# Interface determinants of a minibinder against the NADH-FMN oxidoreductase of Luteococcus

Target, which may be one domain of the protein: MPTGVVLVAAERADQPVGLLASSFSSVSLEPPLVQVSIMRSSSTWPLLRTAPRWGISLLGADDGGQLSALSAPAAQRFDAIETHRAEGGALLLPGSPLRLIVEPHTEVEAGDHVLLLLSVLGIEHDSSIHPLVLHDRTARRLAA

Starting binder, 64 residues: NYFFLGTKEDRKEFFKIIFSYQSEFFKAEFEYLEKNGLADSEEFKKLLSSFEELLKQYEEVLNQ

Predicted structure:
Amino acid sequence: MPTGVVLVAAERADQPVGLLASSFSSVSLEPPLVQVSIMRSSSTWPLLRTAPRWGISLLGADDGGQLSALSAPAAQRFDAIETHRAEGGALLLPGSPLRLIVEPHTEVEAGDHVLLLLSVLGIEHDSSIHPLVLHDRTARRLAA
Amino acid sequence: NYFFLGTKEDRKEFFKIIFSYQSEFFKAEFEYLEKNGLADSEEFKKLLSSFEELLKQYEEVLNQ
């Protein structure tokens, strides 16, 4: 199923922590659940996992600079990226087309990935901003 | 447009918003495959089946 690219981010020890995922999708209406998959080998996942709430921001079509920055090594990802801190330390990209505040619901081991089911607590969107779209043949340039 | 998902109607609106982005992703992928001469490909057939499944799920949710 085609999906966009999302930033999954939170604040830990007064620092932004986050990673990109391209596996974002809706799972359930009642309760409102979404899912993402994260590589188990990610150096960012252990830090992100400790946060009580996460921000999910769908990258916009014109956010090529943000995609490049957020694909960098973890220590530099947020050097030039503005975020907005929401309750619980969730971090969101202002100006992105879709922004969710979520909390962990279920972790499922899925081979070399962890599948995360996430409860959606809040949503903000701007339908005038088109999402970034990954195509299988061009996704290799965008996936980190 | 920020809102909390406190009511059944809020959750239906959440679902409609997600569906609209899912539809945009499908539209972009159909256009990509067509532009690259892949309209008869297995990739295109799988994409169409996935989209039909999404539409069925959307209809089921909205009829609850």

## The site and the starting interface

The target is an NADH-FMN oxidoreductase, a type of enzyme that uses NADH to reduce the flavin FMN. Every structure and every binding effect described here is a computational prediction, not a measurement, and whether any of these designs really binds is unknown.

The site combines the target's strand residues V120 to H125 with neighbouring strands and loops. Much of it is nonpolar, including P32, V34, L58, L98, I101 and I123. Acidic E30 and E124 and histidines H125, H130 and H135 add polar spots, and the target's N-terminus, M1 to G4, lies alongside.

The binder meets this surface mainly with its N-terminal loop and helix 1. In the loop, F3 shares a backbone hydrogen bond with the target's I123, and L5 rests on P32 and V120. Along helix 1, R11 forms a salt bridge with the target's E30, F14 and Y21 cover nonpolar residues, and F25 and F26 face the target's N-terminus. Helix 2 contributes little beyond L47 and V61.

Each trial starts from the best design so far, and its mutations are carried forward only if the new design ranks better.

## The N-terminal loop and the start of helix 1

Trial 1 combines Y2F in the loop with F15Y in helix 1. The pair is predicted to be beneficial, and both mutations are carried forward. F2 keeps Y2's contacts with the target's I101, G122, I123 and E124 and adds L92 and R99. Y15 settles on the target's L29, which F15 only grazes. Losing the hydroxyl at position 2 may suit nonpolar I101 and I123, but the trial does not separate the two mutations.

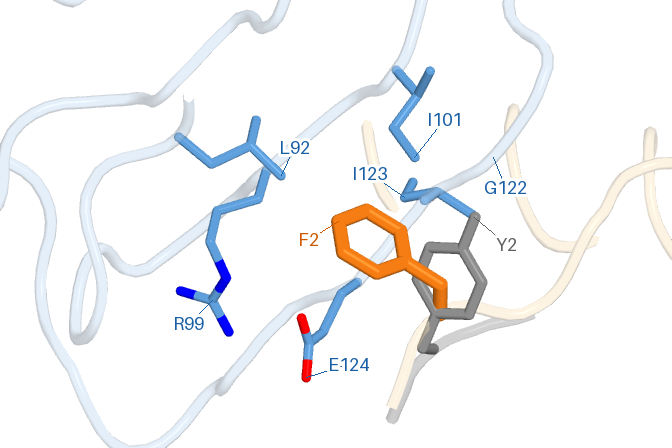
Close-up of Y2F, old side chain gray and new one orange, with target residues including L92, R99, I101, I123 and E124 in blue. Throughout, dashed lines are the polar contacts of just the one model drawn; the text follows the consensus of the predictions, so the two can differ.

## The middle and end of helix 1

Trial 2 pairs Y32L, near the end of helix 1, with L47Y in helix 2. It underperforms in silico, so neither mutation is kept. L32 still rests on the target's H135, as Y32 does, while Y47 keeps P2 and adds M1. No contact is lost at either position, so the contacts do not explain the result.

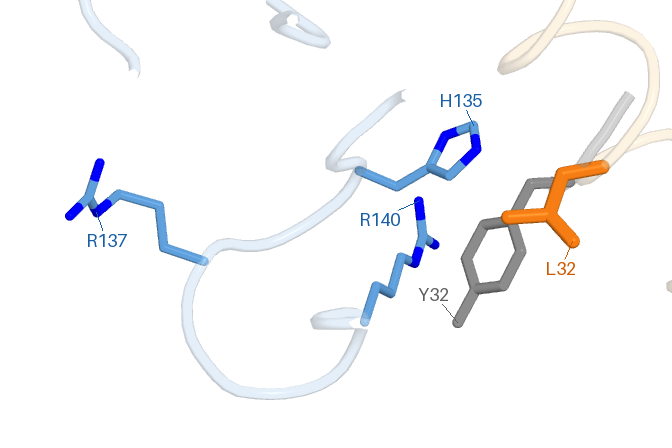
Close-up of Y32L, with target residues H135, R137 and R140 drawn.

Trial 3 introduces Y21F, F25I and K27L, all in helix 1. The set outperforms the best design so far in silico, and all three mutations are carried forward. F21 keeps the target's L58, P97, L98 and P131 and adds H125, but gives up Y21's hydrogen bond to the backbone of P97. I25 keeps P2, T3, P131 and V133 while releasing G4 and L58. Position 27 makes no lasting contact before or after. The nonpolar surroundings of position 21 may make the lost hydroxyl affordable, though no single mutation can be credited.

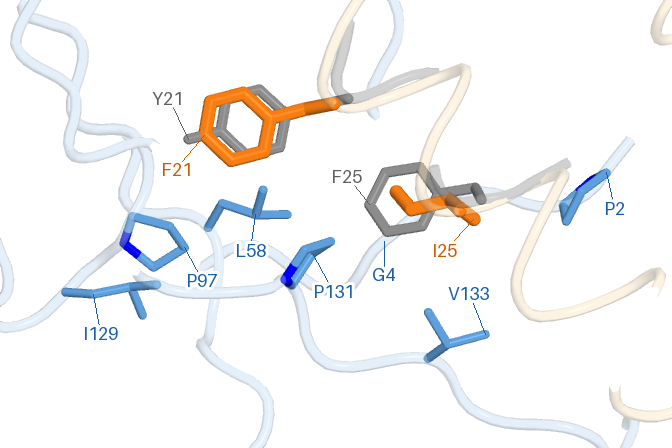
Close-up of Y21F and F25I, with target residues including P2, L58, P97, P131 and V133 drawn.

Trial 4 tests I25T, F26H and Y32V. The set is predicted to be strongly deleterious and is dropped. T25 holds on to the target's P2 and T3 but loses P131 and V133, and H26 keeps P2 but loses M1. V32 still contacts H135. Threonine and histidine are more polar than the residues they replace, which may suit these largely nonpolar neighbours less well.

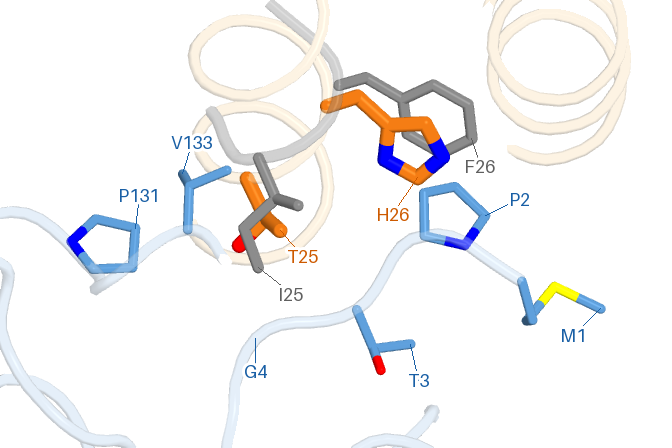
Close-up of I25T and F26H, with target residues including M1, P2, T3, P131 and V133 drawn.

Trial 5 joins F21T to E29Q. The predicted effect is negative, and the best design so far stands. Of the five target residues that F21 covers, T21 keeps only L98, losing L58, P97, H125 and P131. Q29 retains both the contact and the hydrogen bond that E29 makes with the target's H135. The short threonine probably leaves the area around position 21 poorly filled, although the lost charge at position 29 could also matter.

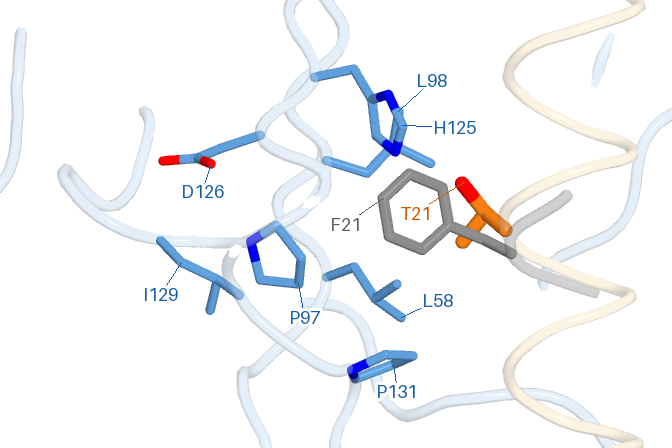
Close-up of F21T, with target residues including L58, P97, L98, H125 and P131 drawn.

## Helix 1 from its first turns to its end

Trial 6 brings together F14M, I25A and Y32L. It is expected to hurt binding badly. M14 keeps the target's P32 and V120 but exchanges V34 for I123. A25 retains P2 and V133 and loses T3 and P131, while L32 stays on H135. Elsewhere, L5 loses G122 and I123. Alanine is probably too small to fill the space at position 25, but the other changes cannot be ruled out.

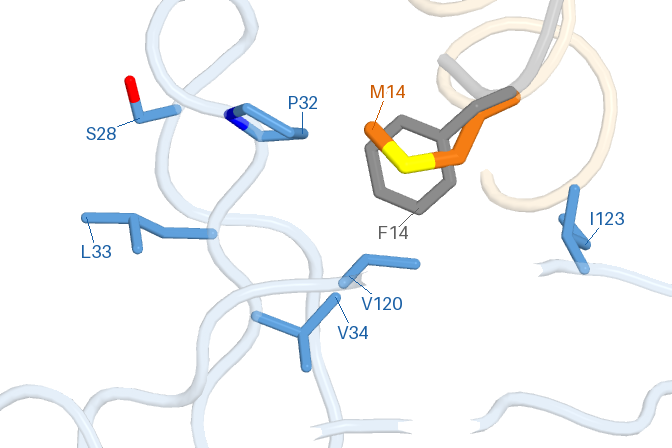
Close-up of F14M, with target residues including P32, V34, V120 and I123 drawn.

Trial 7 consists of N1A, I18V and I25H. In silico it underperforms by a wide margin. A1 gains a hydrogen bond from its backbone to the target's E124. V18 keeps S26 but loses L98, and H25 trades V133 for G4 while keeping P2, T3 and P131. L5 again loses G122 and I123. A polar histidine may be a poor match for the nonpolar residues around position 25.

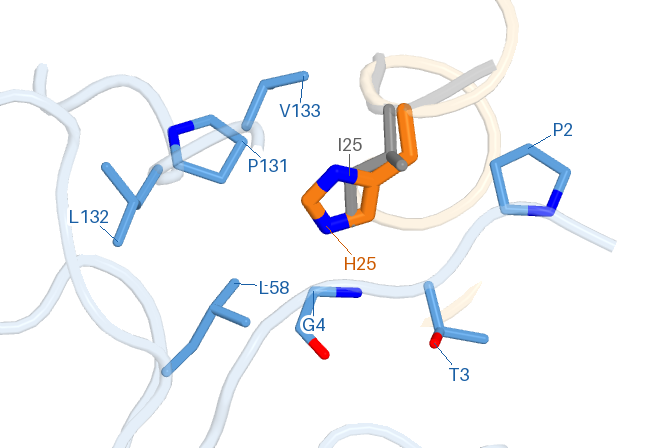
Close-up of I25H, with target residues including P2, T3, G4, P131 and V133 drawn.

Trial 8 makes F4Y and K8L near the N-terminus and E29I further along helix 1. The combination is predicted to be damaging. Y4 gains a hydrogen bond to the target's E87 and firmer contact with L121 and G122, while L8, like K8, only grazes E30. I29 abandons H135 for P2 and V133. Isoleucine's side chain cannot hydrogen-bond, so the lost link to H135 may outweigh the gains at position 4.

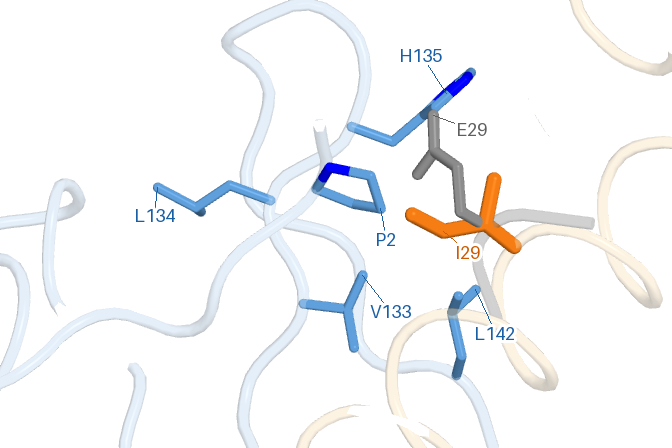
Close-up of E29I, with target residues including P2, V133, H135 and L142 drawn.

Trial 9 contains Y15S, Y32T and L47V. It is predicted to be highly deleterious. S15 has only marginal contact with the target's L29, where Y15 rests firmly. T32 stays on H135 and adds a hydrogen bond to it, and V47 remains on P2. L5 loses G122 and I123. Serine is probably too small to cover L29, and the extra hydrogen bond at position 32 does not rescue the set.

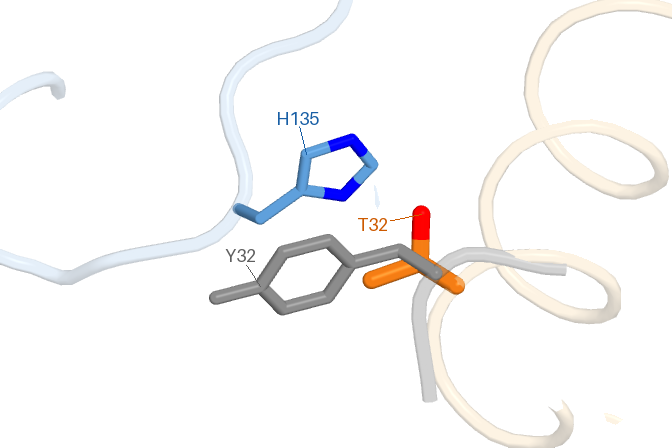
Close-up of Y32T, with target residue H135 drawn.

Trial 10 sets R11F beside F21Y and F26L. The predicted effect is negative. F11 stays on the target's E30 and P32 and reaches L29, but the salt bridge with E30 is gone. Y21 keeps all of F21's contacts and adds hydrogen bonds to the backbones of P97 and D126. L26 keeps P2 and loses M1. An uncharged phenylalanine cannot replace arginine's charge pairing with E30, which may help explain the result.

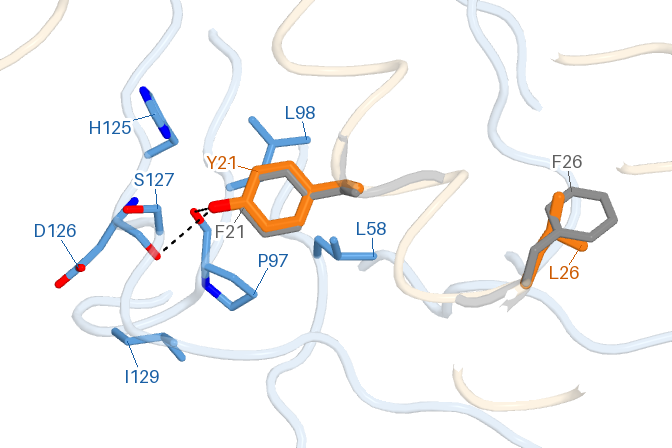
Close-up of F21Y and F26L, with target residues including L58, P97, L98, H125 and D126 drawn.

## Where the loop meets helix 1

Trial 11 changes the loop with L5N and helix 1 with I18F and Y32H. This set is expected to hurt severely. N5 has no lasting contact, whereas L5 covers the target's P32, V120, G122 and I123 and shares a backbone hydrogen bond with L121. The loop's pairing slips by one residue: F2 now bonds with I123 and F4 with L121. F18 gains F24, and H32 stays on H135. Polar asparagine probably suits this mostly nonpolar spot poorly.

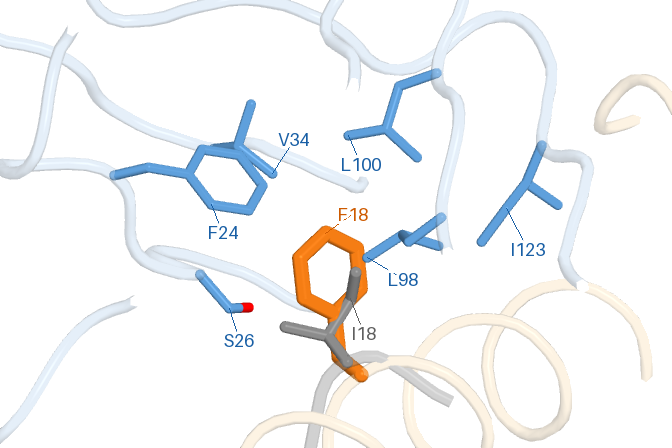
Close-up of I18F, with target residues including F24, S26, V34 and L98 drawn.

Trial 12 pairs I17L with E29N. It underperforms in silico. L17 keeps the target's H125 but exchanges I123 for L98. N29 rests on P2 and loses both its contact and its hydrogen bond with H135. Asparagine is shorter than glutamate and uncharged, so it may be a weaker partner for the histidine. The shift at position 17 could contribute too.

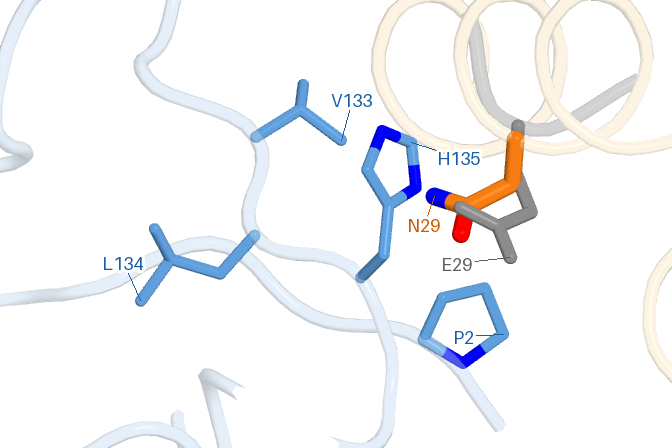
Close-up of E29N, with target residues P2, V133, L134 and H135 drawn.

Trial 13 carries N1V, I17A and A28I. The set is predicted to be damaging. V1 gains a backbone hydrogen bond to the target's E124, and I28 keeps V133 while adding P131. A17, however, keeps H125 and loses I123, and L5 loses G122 and I123. The small alanine at position 17 may leave a gap that the larger residue at position 28 does not make up for.

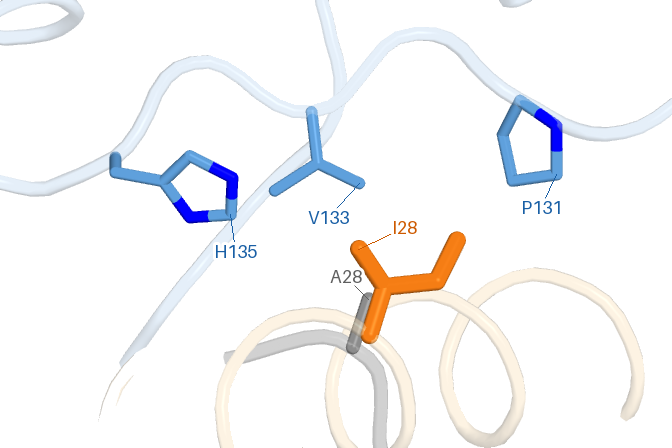
Close-up of A28I, with target residues P131, V133 and H135 drawn.

Trial 14 tries F2H, L5M and Y32Q. The predicted effect is strongly negative. H2 hydrogen-bonds to the target's E124 but loses I101, G122 and I123. M5 keeps P32, V120 and the backbone bond with L121, yet also loses G122 and I123. Q32 remains on H135, while E29 loses its hydrogen bond to that residue. Histidine's polarity may suit E124 but not the nonpolar residues beside it.

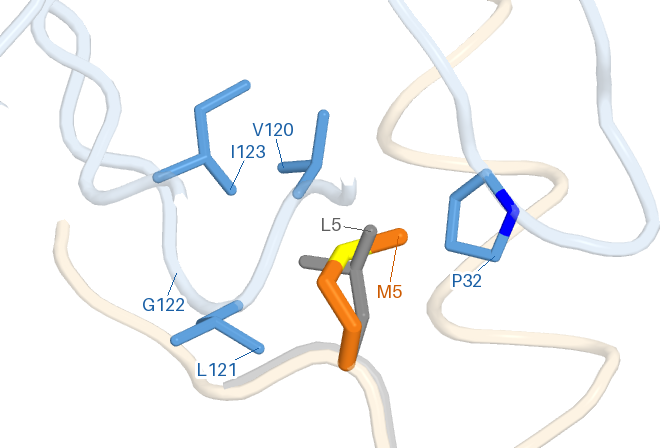
Close-up of L5M, with target residues P32, V120, L121, G122 and I123 drawn.

Trial 15 makes N1G and F2I at the very start of the loop. The pair is predicted to be deleterious. I2 stays on the target's I101, G122 and E124 but loses I123, and G1 has the same marginal contacts as N1. F4 gains I101 and G122, while L5 loses G122 and I123. Isoleucine is nonpolar like phenylalanine but smaller, so it may cover this patch less fully.

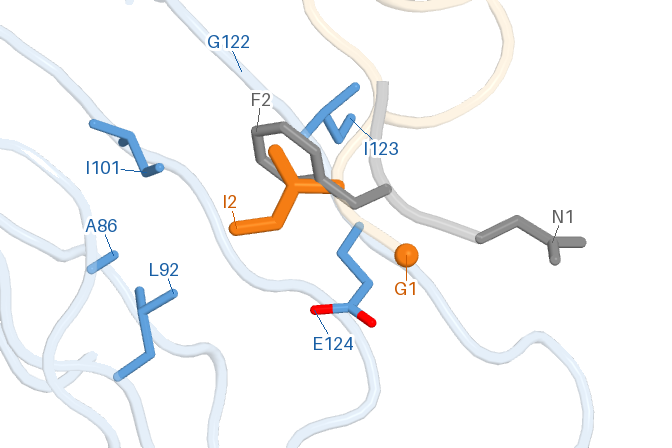
Close-up of F2I and N1G, with target residues including L92, I101, G122, I123 and E124 drawn.

Trial 16 assembles F4I, L5Q and R11F. It is expected to hurt. I4 makes only marginal contact, as F4 does. Q5 has no lasting hold on the target, and F3 loses its contact and backbone hydrogen bond with I123. F11 gains L29 but again forfeits the salt bridge with E30. Replacing nonpolar leucine with polar glutamine probably contributes, alongside the lost charge pairing.

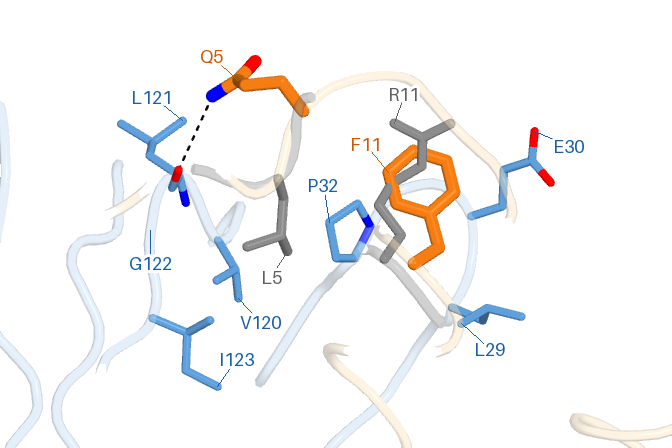
Close-up of R11F and L5Q, with target residues including L29, E30, P32, V120 and L121 drawn.

Trial 17 groups N1L, F14L and V61L. In silico it underperforms the best design so far. L14 loses the target's P32 and V34, keeping V120 and gaining I123. L1 gains a backbone hydrogen bond to E124, but L61 only grazes L29, where V61 rests. L5 loses its backbone bond with L121. Leucine is smaller than phenylalanine and may fill the space at position 14 less well.

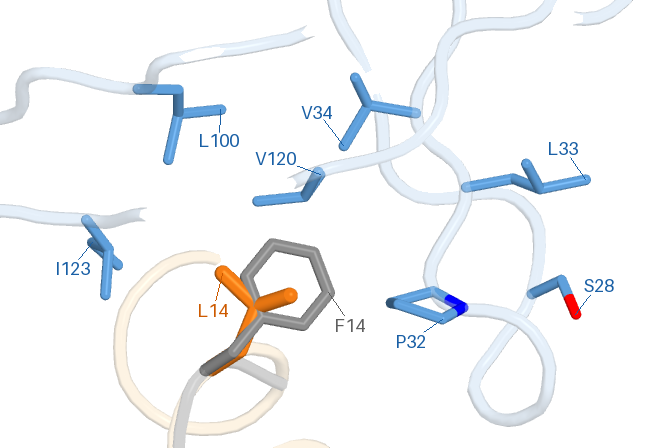
Close-up of F14L, with target residues including P32, V34, V120 and I123 drawn.

## The loop, helix 1 and helix 2 together

Trial 18 spreads its mutations over three elements: G6N in the loop, I18V in helix 1 and S50E in helix 2. The set is predicted to be advantageous, and all three are carried forward. V18 exchanges the target's S26 and L98 for F24, E50 reaches M1, and N6 makes no lasting contact. Q22 gains a hydrogen bond to the backbone of P2. These modest changes only partly explain the gain, and I18V also appears in the poorly ranked trial 7, so it is not sufficient by itself.

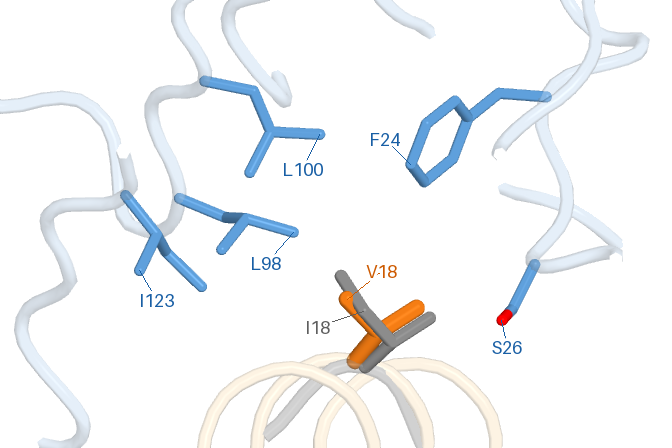
Close-up of I18V, with target residues F24, S26, L98, L100 and I123 drawn.

Trial 19 applies F14H, E29L and L54V. It is predicted to be neutral, so the best design so far stays as it is. H14 keeps the target's P32 and V120 and trades V34 for I123. L29 loses the hydrogen bond to H135 but still touches it, adding P2 and V133. V54 gains M1 as E50 loses it. E43 now hydrogen-bonds to H135, which may offset the loss at position 29.

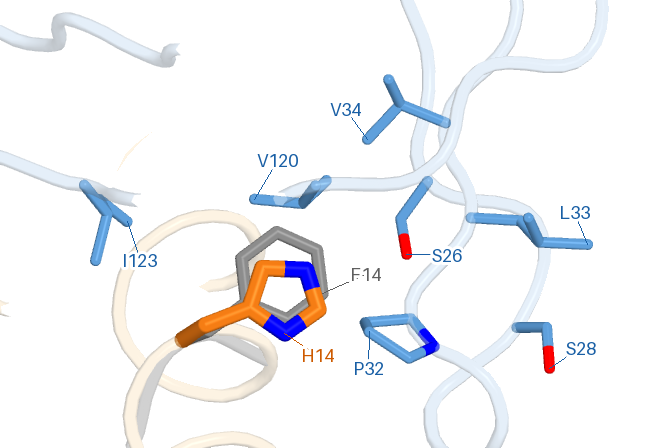
Close-up of F14H, with target residues including P32, V34, V120 and I123 drawn.

## The final interface

The best design overall is the one from trial 18. It carries Y2F, G6N, F15Y, I18V, Y21F, F25I, K27L and S50E, and is predicted to be far better than the starting design, with a confidently modelled interface.

Final binder: NFFFLNTKEDRKEFYKIVFSFQSEIFLAEFEYLEKNGLADSEEFKKLLSEFEELLKQYEEVLNQ

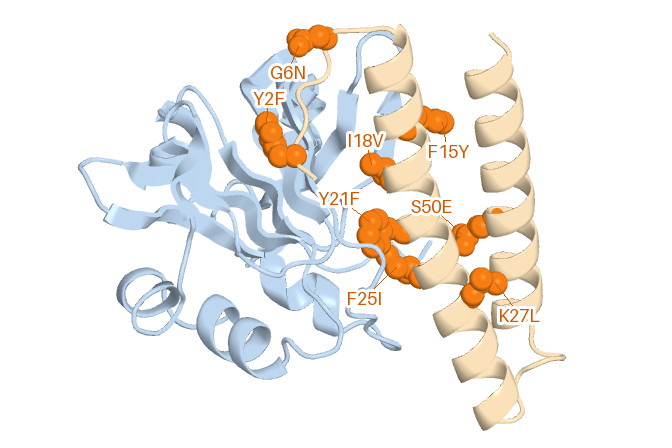
The whole final complex, with the target pale blue, the binder pale orange and the side chains that differ from the start shown as orange spheres.

## What this target wants from a binder

The predictions favor a nonpolar loop against the target's 120 to 125 strand. Position 2 does best with phenylalanine, since sets with histidine or isoleucine rank lower. Position 5 keeps leucine, as sets with asparagine, glutamine or methionine all fall behind. Extra hydrogen bonds at positions 1, 2 or 4 do not rescue the sets that contain them.

On helix 1, R11 is best kept for its salt bridge with the target's E30; both sets that replace it with phenylalanine lose ground. F14 suits the area around P32, V34 and V120 better than methionine or leucine appears to, although a set with histidine breaks even. Position 21 calls for a large aromatic side chain: phenylalanine is in the best design, and threonine gives up most of the contacts. Position 25 favors isoleucine over threonine, alanine or histidine, facing P2, T3, P131 and V133.

Near the target's H135, glutamate at position 29 is a reasonable choice, but a set with leucine there is neutral. Y32 also stays, though every replacement still touches H135 and none is tested alone.

What to avoid, then, is small or polar side chains where the binder covers nonpolar residues, and trading away the charge pairing at E30. Most mutations are tested in groups, so these lessons are tendencies in the predictions, not proven effects of single residues.